Client: How does an antibody grip a patch where acidic side chains and lysines crowd around helix ends and short loops? Water already suits such groups, so burying them has a cost. My target is an HTH lacI-type domain-containing protein, and my binder is an antibody Fv.

The target sequence is: MSWFRLGKKRSSFGRLLDEEGVTQEEVAKASNVGHTTISKLCNDDTYTVKYSTGEKIKKGLKKLGYDKNVDKYLGM

The starting design is: VH: QVQLVQSGAEVKKPGASVKVSCKAFGYTFTDSPIHWVRQAPGQGLEWVGWIITDDGITNYAQKFQGRVTMTRDTSISTAYMELSRLRSDDTAVYYCARTLFGSRALDIWGQGTMVTVSS VL: DIQMTQSPSSVSASVGDRVTIACRASESINKHLNWYQQRPGKAPQLLIYAASSLQSGVPSRFSGSGSGTDFTLTINSLQPEDFATYYCQQDFKRPYTFGGGTKLEIK

This is the structural model for those sequences.
Amino acid sequence: MSWFRLGKKRSSFGRLLDEEGVTQEEVAKASNVGHTTISKLCNDDTYTVKYSTGEKIKKGLKKLGYDKNVDKYLGM
Amino acid sequence: QVQLVQSGAEVKKPGASVKVSCKAFGYTFTDSPIHWVRQAPGQGLEWVGWIITDDGITNYAQKFQGRVTMTRDTSISTAYMELSRLRSDDTAVYYCARTLFGSRALDIWGQGTMVTVSS
Amino acid sequence: DIQMTQSPSSVSASVGDRVTIACRASESINKHLNWYQQRPGKAPQLLIYAASSLQSGVPSRFSGSGSGTDFTLTINSLQPEDFATYYCQQDFKRPYTFGGGTKLEIK
């Protein structure tokens, strides 16, 4: 198994943020969720969050102008 | 009907501050961020910043950092932009605008507030 | 900051003409590109969002296309009310910068 030399390892949630032009810091601030949690979501496809944390992240994304169903990316 | 209504024109001297208001009608104010965009006479549009009306989180274009403050009062559905240490090149029409649901595109704009800075 | 370059800066055309206006981003913005129309003395109005999505109430003679860095607004069969200034805007990364505008004038 080889890693991409020019890119970061990204989960599907991480790629979603990249496509929408939203930074991990912006999500953490808007959702009031720890940066470590957001980072794990963006870099590990198997990482999931508690339902309550997932709802905070969805609300934060909506504030940032992203209002699509993200449940599958959050393990919900 | 959905609309944004702004405060009236202002004339200021260099070094002063101005505070422009933007009152929302016909929708839930806390559902959509408010952006501020300015336009100098005969010139194009310049993004100043935005405020997330629900919790007051702001982001400003770097050139306005330290001089602009965006606030809101959710009890009266009103956003504010204050610009300090005014210079003659701050002379512009200042618009507020809301985002289209599910987007960052600006679907409803206020009528604009002319701010003139002259000595 | 992402620079948005519009061309041409002005264009003269006749009622019934087809006009295209170009907008280029200094880096990829995917499809995060909006188009606005501004009539003299009025606030801008949204025409197109997400590169190609037509805003409610906007006539079908307006269309948008492009992805990445190169975008186009097309106006088919110009009407008298279409003589205005047009701005593109990226909403991909803050600051959400605008193009310099294209003034569409009657020939």

Consultant: Every structure here is predicted and every effect comes from comparing modelled interfaces, so nothing is measured. Binder residues carry VH or VL, and the others belong to the target. Numbering runs sequentially along each chain, following no antibody scheme.

Client: The first round pairs VH I52F with VH D54Q in CDR-H2. In the model, do they tighten or loosen the complex?

Consultant: The starting design has no reliable placement on the target, so the old contacts are unknown. The pair loosens the modelled complex, and the start remains the current lead. The variant cannot be placed either, leaving the loss unexplained.

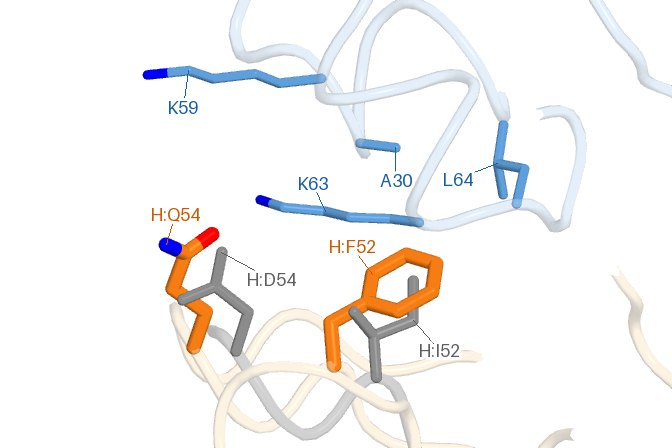
VH I52F and VH D54Q with target K59, K63 and L64, showing old side chains in gray, new ones in orange and target residues in blue. Only one of the repeated predictions is pictured each time, with dashes for its possible hydrogen bonds; the discussion ignores those that don't recur across predictions.

Client: Do VH I52E and, in CDR-H3, VH F101K make this a better binder?

Consultant: Again, neither original residue has known partners. No, the prediction is a worse one. Two hydrophobic side chains become charged, but with the variant's placement also uncertain, I cannot blame either mutation.

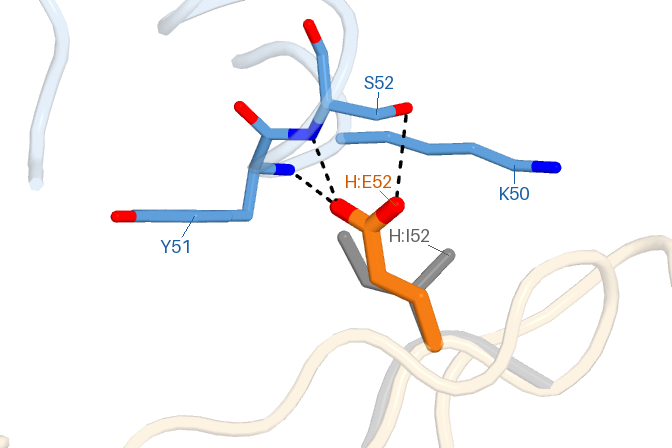
VH I52E with target K50, Y51 and S52, the old binder laid onto the new pose.

Client: How do VL F92N and VL R94Y, in CDR-L3, affect the computed thermodynamic favourability of binding?

Consultant: What the old pair touches is unresolved. Predicted favourability goes down, so we keep the start. No trustworthy pose emerges to show why.

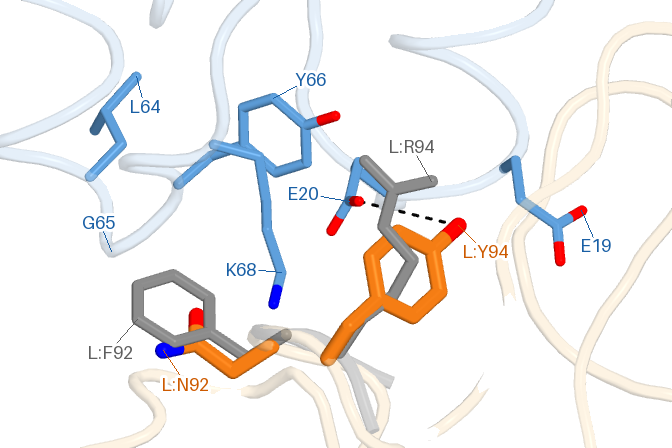
VL F92N and VL R94Y with target E19, E20, L64 and Y66, the old binder laid onto the new pose.

Client: Can you tell me whether VH P33Y, in CDR-H1, is expected to improve affinity?

Consultant: The proline has no contacts I can assign. Yes, predicted affinity improves, and this becomes the current lead. The Fv now takes a definite position, with VH Y33 resting against target K63 and hydrogen bonding to its backbone. Tyrosine offers a broad ring and a hydroxyl donor, both absent from proline, which plausibly anchor the loop.

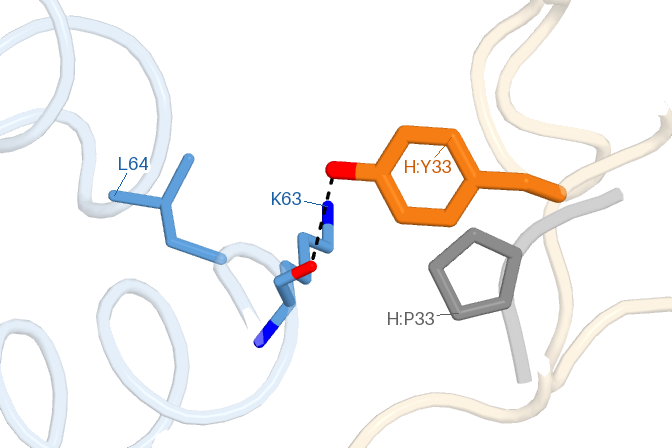
VH P33Y with target K63 and L64.

Client: Is the Fv predicted to bind better with VL K93R?

Consultant: This CDR-L3 lysine only grazes target G21. No, predicted binding is about the same, and we keep lysine. Arginine finds no lasting partner, suggesting that this side chain contributes little.

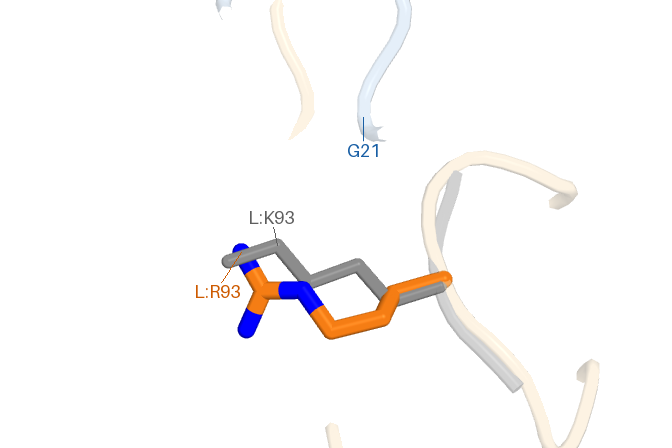
VL K93R with target G21.

Client: Is a variant with VH S103N and VH R104W predicted to bind more tightly, and so worth synthesizing?

Consultant: In CDR-H3, the serine brushes target G65, while the arginine forms a salt bridge with E20 and hydrogen bonds to the backbones of E20 and L64. No, it is predicted to bind far worse. The model no longer settles on a pose. Tryptophan cannot reproduce arginine's charged network, a likely cause, though the two mutations are not separated here.

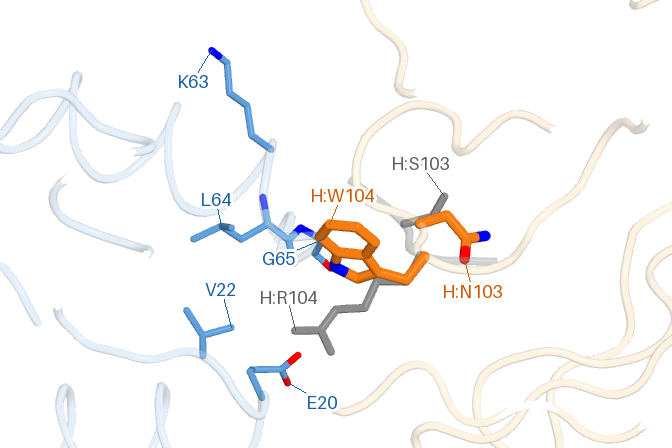
VH S103N and VH R104W with target E20, L64 and G65, the variant laid onto the earlier design's pose.

Client: Do VH G102R and VH S103T tighten or loosen the modelled complex?

Consultant: The glycine makes a backbone-to-backbone hydrogen bond with target K62, and the serine has its faint contact with G65. They loosen it greatly in the model, so both are dropped. The variant has no dependable placement. A close backbone approach may leave no room for arginine, but the branched threonine could also contribute.

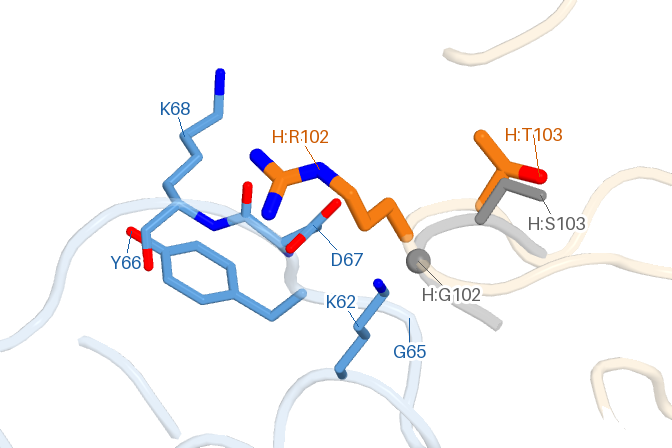
VH G102R and VH S103T with target K62, G65 and D67, the variant laid onto the earlier design's pose.

Client: Do VH L100I in CDR-H3 and VL P95R in CDR-L3 make this a better binder?

Consultant: Neither old residue touches the target consistently. Yes, a far better one by prediction, and both join VH P33Y in the current lead. Neither new residue holds a contact either, so contacts do not explain the gain. Moving a side-chain branch or removing a proline might reshape the binding loops, but that is conjecture, and neither mutation can take the credit alone.

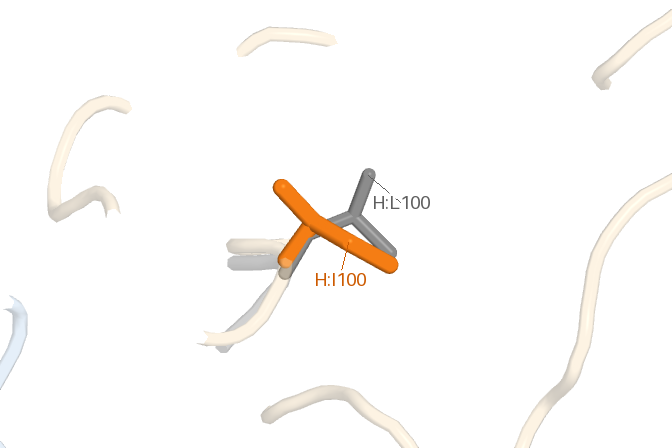
VH L100I, with no target residue near enough to draw.

Client: What happens to the predicted favourability of binding with VH D54E and VL H32N?

Consultant: The aspartate forms a salt bridge with target K63. The histidine, in CDR-L1, hydrogen bonds to the E19 backbone and lies against E20. Computed favourability falls sharply, and the current lead stands. Glutamate bridges to both K59 and K63, while asparagine merely skims E19. Perhaps an extra salt bridge cannot repay the histidine's lost fit, although the pairing leaves that unproven.

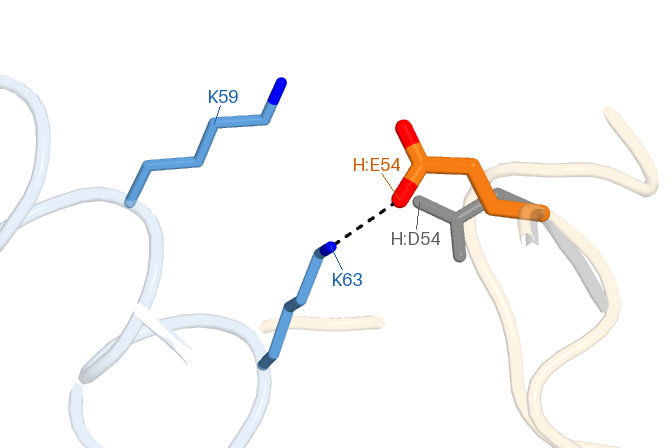
VH D54E with target K59 and K63.

Client: Does VL F92N on its own improve modelled affinity?

Consultant: In the current lead, the phenylalanine lies across target E20 and G21. No, predicted affinity drops steeply. Asparagine keeps only a light touch on both. Glycine leaves its backbone open to a flat ring, and a small polar amide probably covers that surface poorly.

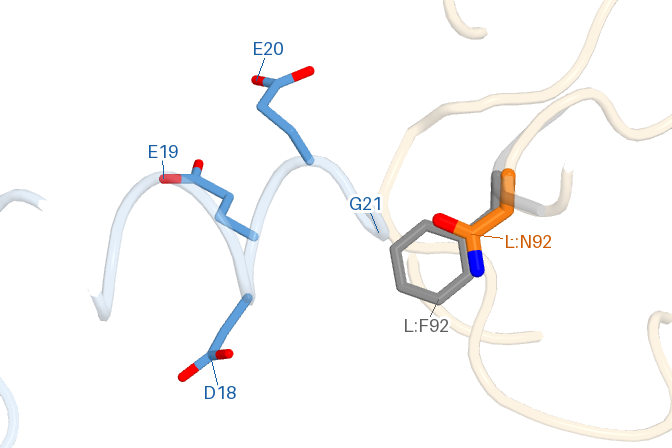
VL F92N with target D18, E19, E20 and G21.

Client: Is the Fv expected to bind the target better with VH G102E?

Consultant: This is the glycine whose backbone pairs with target K62. No, modelled binding is far worse. That hydrogen bond disappears, and glutamate presses against D67, bringing two negative charges together. Repulsion probably hurts, but the earlier loss with arginine, albeit in a pair, suggests that bulk matters too.

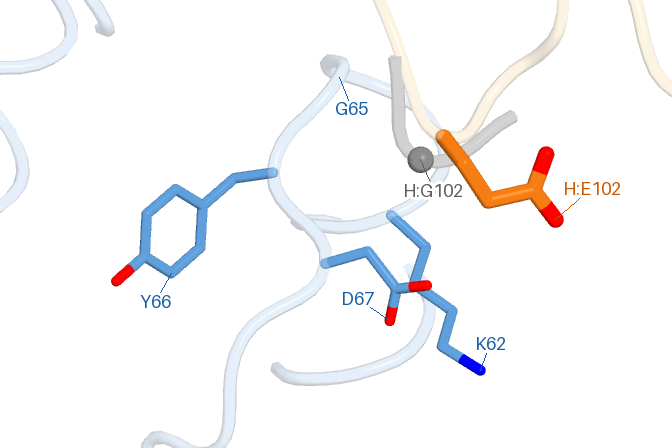
VH G102E with target K62, G65, Y66 and D67.

Client: Is VH R104H worth synthesizing, judging by its predicted affinity?

Consultant: The arginine links the backbones of target E20 and L64 and pairs with the E20 charge. No, it is expected to bind far worse. Histidine keeps the L64 hydrogen bond and leans on G65, but loses both links to E20. Elsewhere, VL K93 settles against G21 and VL R94 leaves E26. Being shorter and mostly neutral, histidine seems unable to span the site.

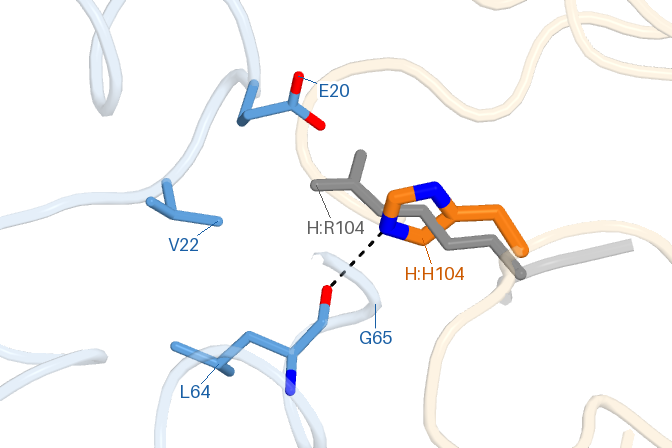
VH R104H with target E20, V22, L64 and G65.

Client: In the model, does VH G102Y tighten or loosen the complex?

Consultant: We start again from glycine's backbone bond to target K62. The modelled complex is much looser, with no credible pose left. Tyrosine is uncharged, so the simplest reading of all three replacements is that this position needs glycine's small size or backbone freedom.

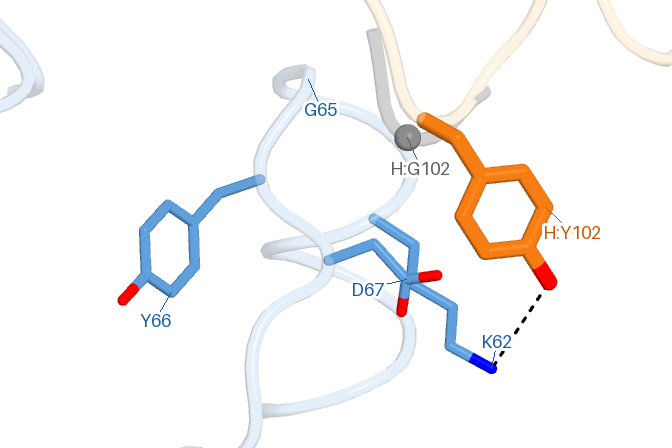
VH G102Y with target K62, G65, Y66 and D67.

Client: Does VL N30S, in CDR-L1, make a better binder?

Consultant: The asparagine hydrogen bonds to the backbone of target E19. No, it is predicted to be about the same, so asparagine stays. Serine hardly reaches E19, but VL H32 gains a hydrogen bond to E20, which may offset the loss.

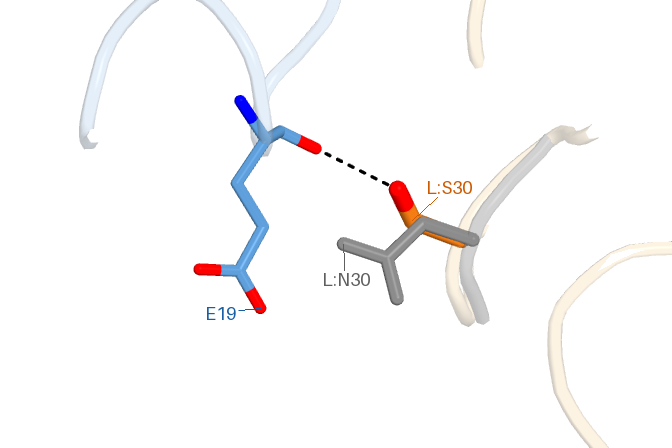
VL N30S with target E19.

Client: How does VH R104K affect the modelled thermodynamic favourability of binding?

Consultant: Arginine has its salt bridge to target E20 and its bonds to the E20 and L64 backbones. Predicted favourability goes down. Lysine retains the E20 backbone bond and rests on G65, but loses the salt bridge and the L64 bond. Positive charge alone appears insufficient, probably because arginine's forked guanidinium can donate hydrogen bonds across a wider span.

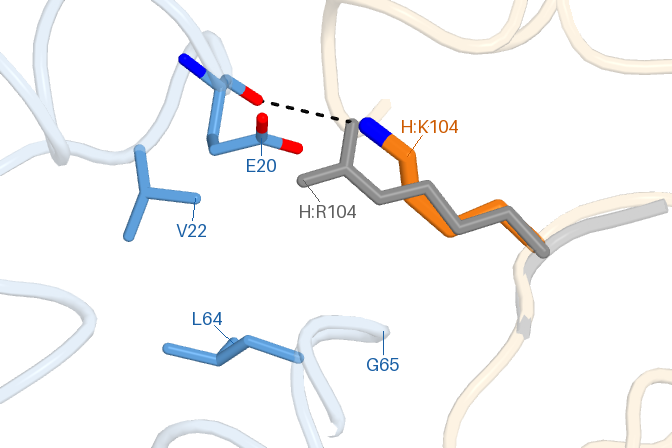
VH R104K with target E20, V22, L64 and G65.

Client: Can you say whether VL F92R improves predicted affinity?

Consultant: The ring it replaces covers target E20 and G21. No, computed affinity drops a long way. Arginine hydrogen bonds to the D18 and E19 backbones and still meets G21, but no longer lies against E20. Together with the asparagine result, this suggests that polar groups, which are costly to strip of water, cannot replace the ring's packing.

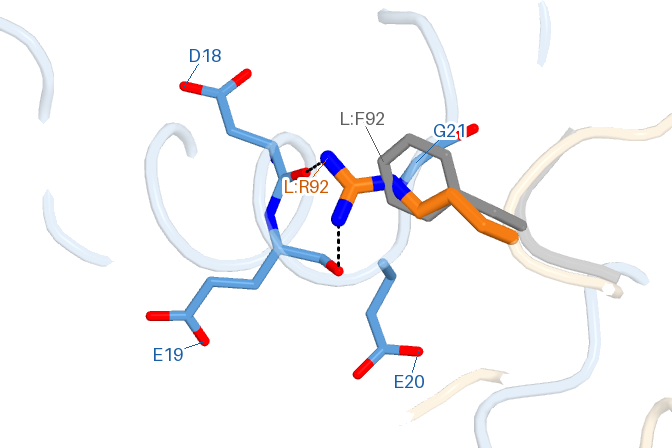
VL F92R with target D18, E19, E20 and G21.

Client: Which design comes out best overall?

Consultant: The one carrying VH P33Y, VH L100I and VL P95R. It is predicted to bind far better than the start, with moderate confidence in its interface.

Its sequence is: VH: QVQLVQSGAEVKKPGASVKVSCKAFGYTFTDSYIHWVRQAPGQGLEWVGWIITDDGITNYAQKFQGRVTMTRDTSISTAYMELSRLRSDDTAVYYCARTIFGSRALDIWGQGTMVTVSS VL: DIQMTQSPSSVSASVGDRVTIACRASESINKHLNWYQQRPGKAPQLLIYAASSLQSGVPSRFSGSGSGTDFTLTINSLQPEDFATYYCQQDFKRRYTFGGGTKLEIK

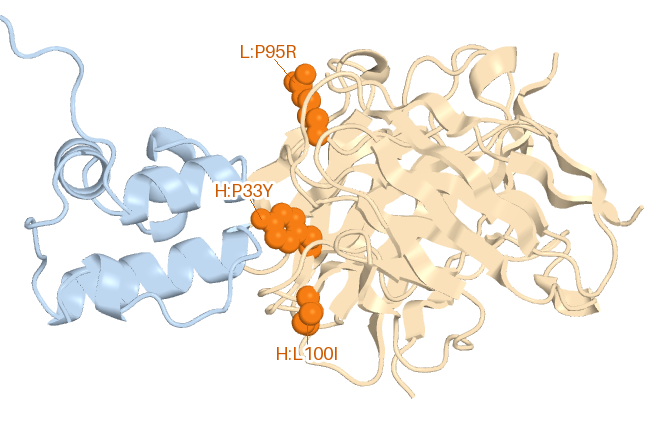
The whole final complex, with the target in pale blue, the binder in pale orange and side chains that differ from the start as orange spheres.

Client: So what does this target want from a binder?

Consultant: The predictions favor hydrogen bonds to backbone where two target helices give way to loops, supported by aromatic packing and well-placed charges. Around target K63, that means tyrosine at VH 33 for the backbone, acidic VH D54 and VH D55 for the charge, and the VH F101 ring for packing. Glycine at VH 102 meets the K62 backbone, and arginine at VH 104 ties L64 to E20.

On the acidic side, they favor phenylalanine at VL 92 over target E20 and G21, with VL H32 bonding to the E19 backbone and VL R94 lying against E26 and L64. VL 30 tolerates serine, and VL 93 arginine. Single mutations support the importance of VH Y33, VH G102, VH R104 and VL F92, while the other roles rest on modelled contacts or paired changes.

The predictions also favor keeping VH I100 and VL R95 together, although neither holds the target directly. They argue against adding bulk at VH 102, replacing VH R104 even with lysine, or trading the VL F92 ring for a polar side chain, even one that adds hydrogen bonds.